# Editing a minibinder against dodecin

The target was dodecin: MTAVKIIKVLGTSTESWEDAAHEAVSEASKTVDNISGVEIRDHTAKVEDGSITEYKATVEVAFPVRDGS

The starting design was a 92-residue minibinder: MELLMRLTLFSKGNKIKAEIYRDDDGNLRIKVKVESDDEDDEEEEKELEMTITFADGSVITTKFMAKNKQEVPITFEGAPSGIVNVSIQVLN

Modelled complex:
Amino acid sequence: MTAVKIIKVLGTSTESWEDAAHEAVSEASKTVDNISGVEIRDHTAKVEDGSITEYKATVEVAFPVRDGS
Amino acid sequence: MELLMRLTLFSKGNKIKAEIYRDDDGNLRIKVKVESDDEDDEEEEKELEMTITFADGSVITTKFMAKNKQEVPITFEGAPSGIVNVSIQVLN
């Protein structure tokens, strides 16, 4: 096994980019097994009335080519 | 895309470089890069805290992770105009 597949998933949170990434990974885990890596590639925050109301993380999720067998 | 500010800061043995832009949609875009002088710590993630003070008196504080020498792009949609101060520090 020498290859890794990478998918991009958008996660959101009211708390932080790390929590948004967690949500993205949680969603990805419903369709892929053996996630081996996670990296936040973009950090977006929505600002309303001078405060952050939403965090969005664009996350690359890495897993091996061989499915969860 | 309009460059607003370029910063070099130091925190806990790290050099932090940041570039702050206004994009064509009016969003605030920030690119942050942290460089450690610890040769053995290539893959260690640093937790950074960034505080931005705007001309209208509002203050945004947020935290994010960065790997050594990795550029971290951050976008604030709907941020106020007029930046008074930006500070960034390493927490770990």
């Amino acid at each position: 096994m020498t290859a890794v597949k990478i998918i991009k998933v958008l996660g959101t949170s009211t708390e932080s980019w790390e929590d948004a990434a967690h949500e993205a990974v949680s969603e990805a885990s419903k369709t892929v097994d053996n996630i081996s890596g996670v990296e936040i590639r973009d950090h977006t925050a929505k600002v309303e009335d001078g405060s952050i109301t939403e965090y969005k993380a664009t996350v690359e999720v890495a897993f091996p080519v061989r499915d969860g067998s | 895309m309009e460059l607003l500010m370029r910063l070099t800061l130091f925190s806990k043995g790290n050099k932090i470089k940041a570039e702050i832009y206004r994009d064509d949609d009016g969003n605030l875009r920030i690119k942050v890069k942290v460089e450690s002088d610890d040769e053995d710590d290539e893959e260690e993630e640093k937790e950074l805290e960034m505080t931005i003070t705007f001309a209208d008196g509002s203050v945004i504080t947020t935290k994010f992770m960065a790997k050594n020498k990795q550029e971290v792009p951050i976008t604030f949609e709907g941020a106020p105009s007029g930046i008074v101060n930006v500070s960034i520090q390493v927490l770990n």

All structures and binding effects described here were predicted from computer models of the interface, and none was measured.

## Variant 1: T62W

If tested, T62W was expected to come out behind the starting design. Binder T62, on strand 6, packed against W17 in a target helix. The tryptophan kept that contact, and binder F76 additionally reached target I52, so no lost contact explained the result. Threonine's compact, branched side chain suits a strand, and the much larger ring may have been awkward to fit beside W17. The edit was dropped.

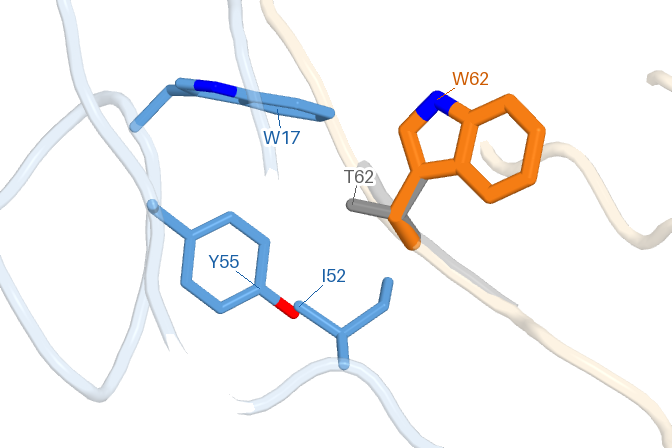
T62W near target W17, I52 and Y55, with the old side chain in gray, the new one in orange and target residues in blue. Each close-up shows one of several predicted models, with close polar atoms joined by dashes; a bond that most other predictions lack is treated as absent in the text.

## Variant 2: M65W

What M65W did to predicted binding was leave it about as it was. Binder M65, also on strand 6, lay against target E18 and hydrogen-bonded to it through the backbone. Tryptophan did both as well, so its extra surface apparently found nothing more to engage. The starting design remained the best design so far.

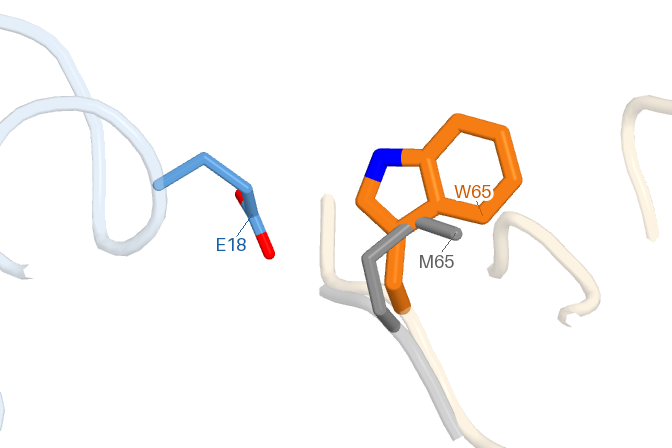
M65W beside target E18.

## Variant 3: E77W

The complex bearing E77W was likely no tighter or looser than the starting one. Binder E77, on strand 7, packed against target T44 and formed backbone hydrogen bonds with A45 and V47, pairing with a target strand as in a β-sheet. Tryptophan preserved all of this, although nearby binder T75 lost its packing against T44. The edit was not kept.

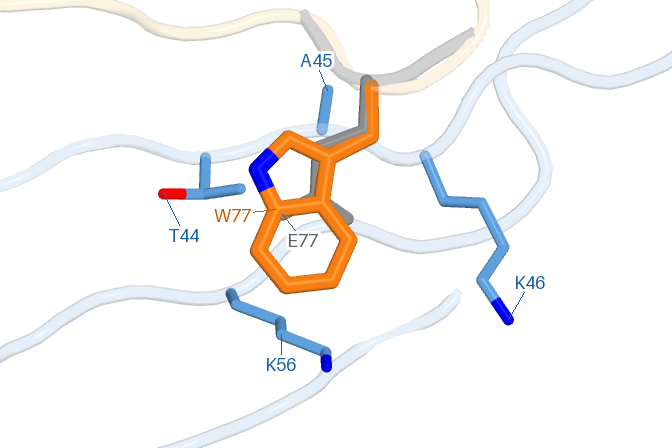
E77W with target T44, A45, K46 and K56.

## Variant 4: P73R

When P73R was introduced into the starting design, predicted binding improved. Binder P73, on strand 7, was hydrogen-bonded through its backbone to target H43. Arginine kept that bonding and added a salt bridge to target D42, while binder F76 picked up a contact with target I52.

The salt bridge was the likeliest source of the gain, apparently outweighing the closeness of the positively charged target R41. Removing proline, which fits poorly in most strands, may also have helped. P73R was carried forward as the best design so far.

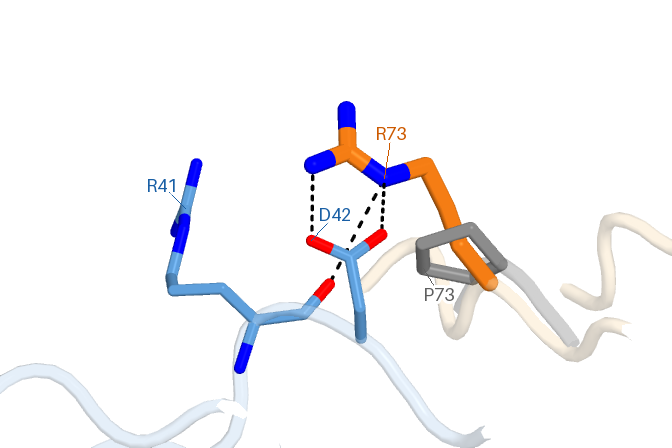
P73R beside target R41 and D42.

## Variant 5: T75S

On this prediction, T75S made binding no different from that of the P73R design. Binder T75, in the middle of strand 7, paired its backbone with target H43 and A45 and packed against T44. Serine did the same, suggesting that threonine's methyl group contributed little. T75 was retained.

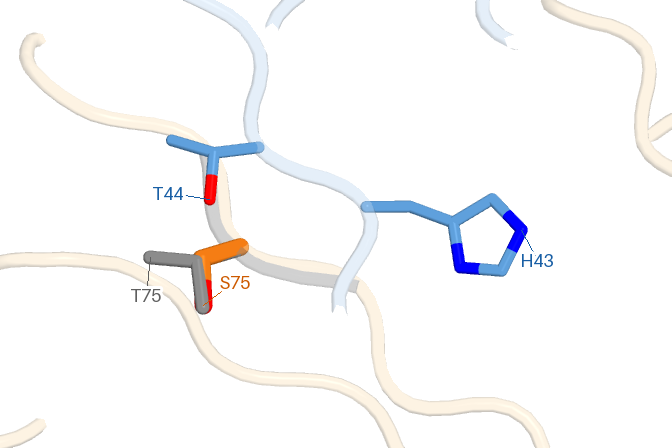
T75S with target H43 and T44.

## Variant 6: E77M

Next to the best design so far, the E77M variant was predicted to bind about equally well. Methionine rested on target T44 and maintained the backbone bonds to A45 and V47. As with tryptophan, giving up the negative charge made no evident difference, and the edit was set aside.

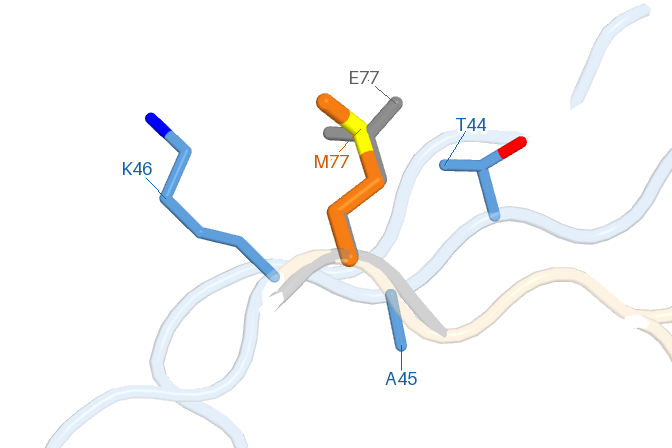
E77M with target T44, A45 and K46.

## Variant 7: F64K

In a test, F64K was expected to fall far behind the best design so far. Binder F64, on strand 6, had packed against target W17, whereas the lysine variant could not be placed reliably on the target. Its contacts were therefore unknown, but a flexible, charged side chain was plausibly a poor substitute for an aromatic ring against tryptophan. F64 stayed.

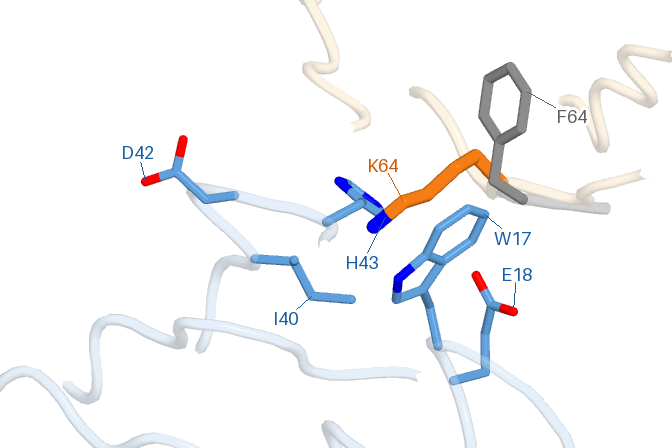
F64K laid onto the earlier design's pose, with target W17, E18, I40, D42 and H43.

## Variant 8: G78A

The predicted effect of G78A was to weaken binding sharply. Binder G78, in the loop just after strand 7, only grazed target V47, yet with alanine the model found no convincing binding arrangement. That slight contact hardly explained so large a loss. Glycine may have allowed a backbone turn that alanine disfavors, or there may have been no room for a methyl group. The edit was dropped.

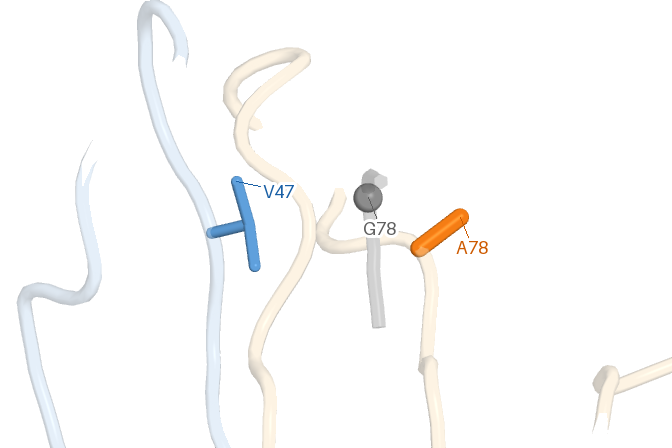
G78A laid onto the earlier design's pose, beside target V47.

## Variant 9: M65I

The modelled complex with M65I was about as tight as that of the best design so far. Isoleucine retained both the packing and the backbone hydrogen bond to target E18. With methionine, tryptophan and isoleucine all serving, the shape of this side chain seemed to matter little. M65 was left in place.

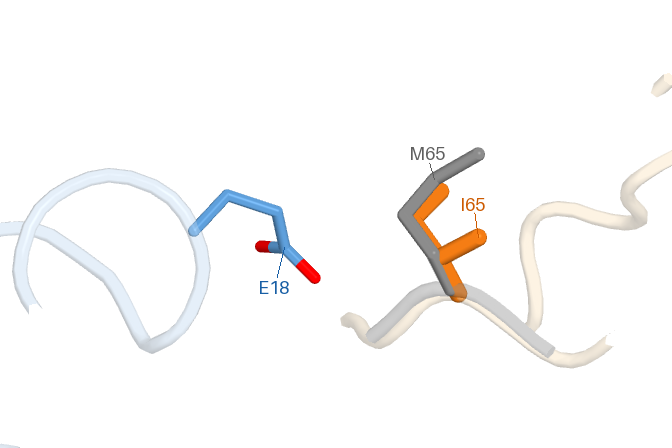
M65I beside target E18.

## Variant 10: E77Q

When E77Q was introduced, predicted binding held steady. Glutamine, a neutral counterpart of glutamate, kept the contact with target T44 and the pairing with A45 and V47. Acidic, aromatic, nonpolar and neutral polar residues had now fared alike here, suggesting that position 77 worked mainly through its backbone. The edit was not adopted.

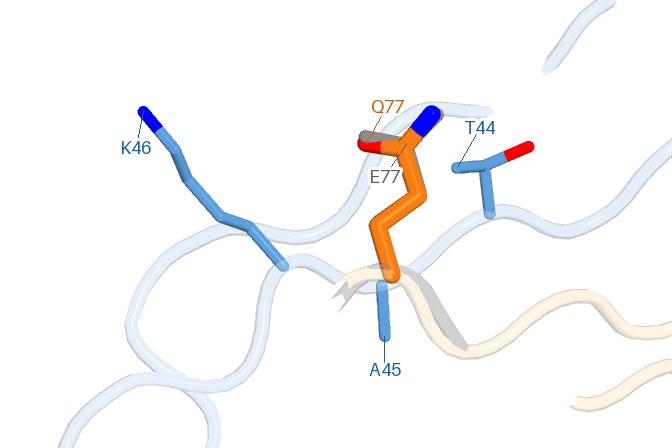
E77Q with target T44, A45 and K46.

## Variant 11: F76Q

By this prediction, F76Q made binding much weaker. Binder F76, on strand 7, had packed against target W17, A45, V47 and I52, bridging the target's helix and strands. With glutamine, no dependable model of the complex emerged. A smaller, polar amide probably could not cover this hydrophobic patch, and would have been costly to bury there. F76 was retained.

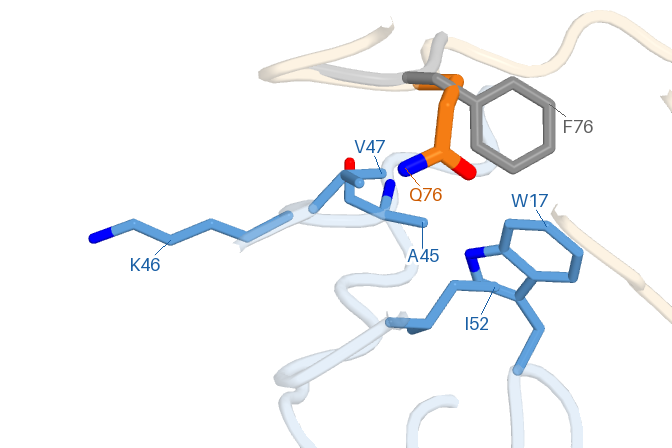
F76Q laid onto the earlier design's pose, with target W17, A45, K46, V47 and I52.

## Variant 12: T75W

Next to the best design so far, the T75W variant was predicted to bind far worse. Threonine had sat against target T44 while its backbone bonded to H43 and A45, but the tryptophan variant had no trustworthy position on the target. Since serine had been tolerated, bulk was the likely problem: a large ring may have kept the strands from pairing. The edit was dropped.

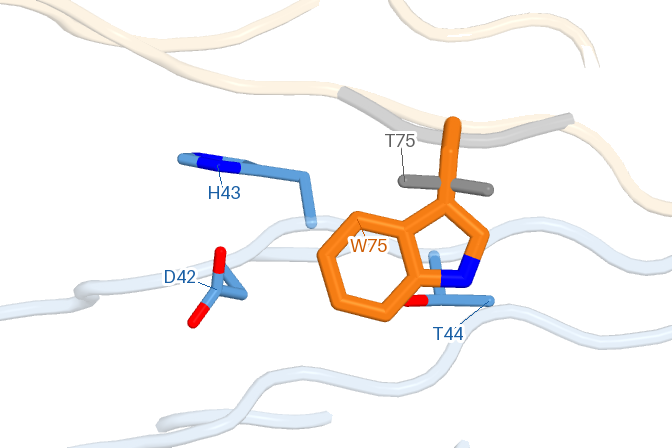
T75W laid onto the earlier design's pose, with target D42, H43 and T44.

## Variant 13: L7P

If tested, L7P was expected to come out ahead of the best design so far. Binder position 7 lay in a loop, and neither leucine nor proline touched the target consistently. The only change at the interface was that binder T75 stopped packing against target T44, so the contacts did not explain the gain. Proline might have stiffened the loop, but that was conjecture. L7P was carried forward, making P73R+L7P the best design so far.

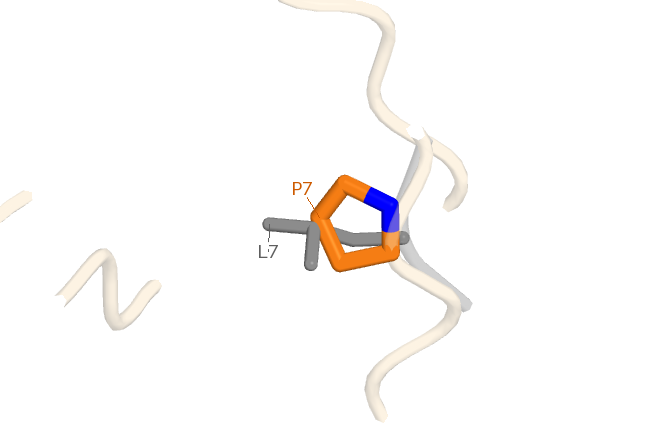
L7P, with no target residue close enough to be drawn.

## Variant 14: T62E

What T62E did to predicted binding was weaken it greatly. Where threonine had touched target W17, glutamate also reached I52 and Y55, hydrogen-bonding to the latter. Elsewhere, binder I60 lost target I52, and binder M65 lost both its packing and its hydrogen bond to target E18. Binder R73 came close to the like-charged target R41, and binder T75 regained target T44.

A charge among largely hydrophobic residues may have been costly, and the losses on either side suggested that strand 6 had shifted. Together with T62W, this pointed to a preference for a compact side chain at position 62. The edit was dropped.

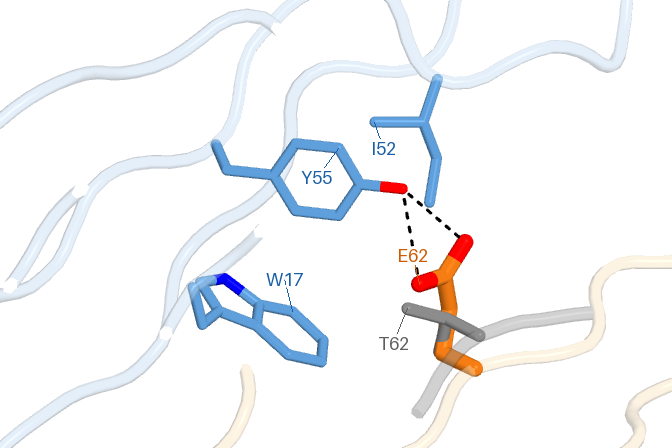
T62E with target W17, I52 and Y55.

## Variant 15: I60L

The complex bearing I60L was likely about as tight as that of the best design so far. Binder I60, on strand 6, packed against target V47 and I52. Leucine kept V47 and traded I52 for S51. A hydrophobic side chain of the same size seemed adequate despite its different branching, and I60 stayed.

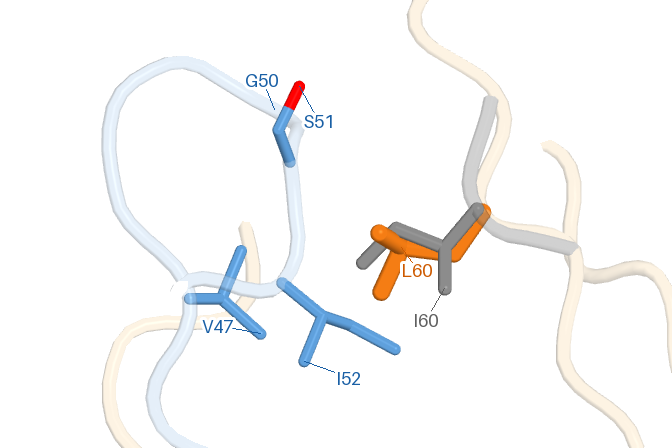
I60L with target V47, G50, S51 and I52.

## Variant 16: Q70A

With Q70A introduced, predicted binding held about level. Binder Q70, in the loop before strand 7, hydrogen-bonded to target E39, whereas alanine made no lasting contact. That bond apparently added little, as often happens when water can satisfy both partners. The edit was not kept.

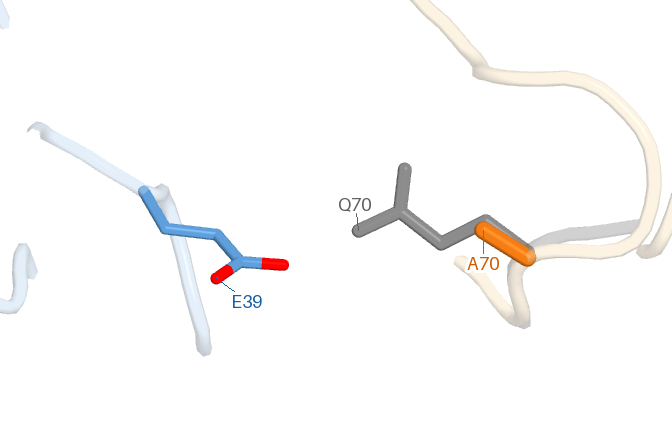
Q70A beside target E39.

## Variant 17: R73E

On this prediction, R73E made binding weaker. Arginine had formed a salt bridge with target D42 and backbone hydrogen bonds with H43, while glutamate only brushed those residues. New packing of binder T62 on target I52, and of binder T75 on target T44, did not make up the difference. Repulsion from D42 probably loosened this end of the strand pairing, consistent with the earlier gain from a positive charge. R73 was retained.

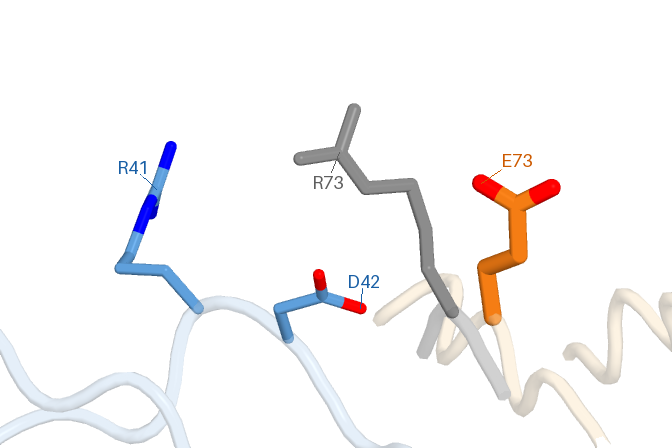
R73E beside target R41 and D42.

## The final design

The best design overall was P73R+L7P, predicted to bind far better than the starting design and modelled with a confident interface.

Its sequence was: MELLMRPTLFSKGNKIKAEIYRDDDGNLRIKVKVESDDEDDEEEEKELEMTITFADGSVITTKFMAKNKQEVRITFEGAPSGIVNVSIQVLN

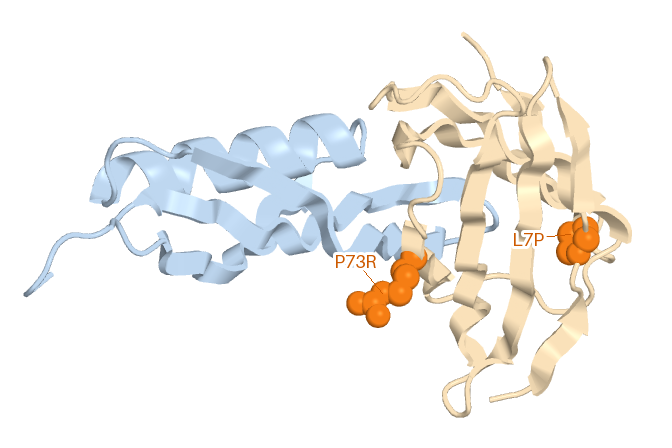
The whole final complex, with the target in pale blue, the binder in pale orange and the side chains that differ from the start as orange spheres.

## What dodecin wants from a binder

The predictions favored a binder strand paired with the target's backbone at H43, A45 and V47, through binder positions 73, 75 and 77. Along it, they preferred arginine at 73 to meet target D42 and a small threonine or serine at 75, while 77 accepted every side chain tried.

Beside that pairing, they favored hydrophobic cover for target W17, A45, V47 and I52. This meant phenylalanine at binder positions 64 and 76, a compact threonine at 62, and isoleucine or leucine at 60. Binder V72 and I74 packed on target H43, with I74 also reaching W17, but neither was varied. Position 65 accepted different hydrophobic residues, and the hydrogen bond from Q70 appeared dispensable. In the binder's loops, glycine at 78 and proline at 7 were preferred, for reasons the contacts left open.

The predictions argued against charged or polar replacements for the phenylalanines at 64 and 76, bulk at 62 or 75, a negative charge at 62 or 73, and even a methyl group added at 78.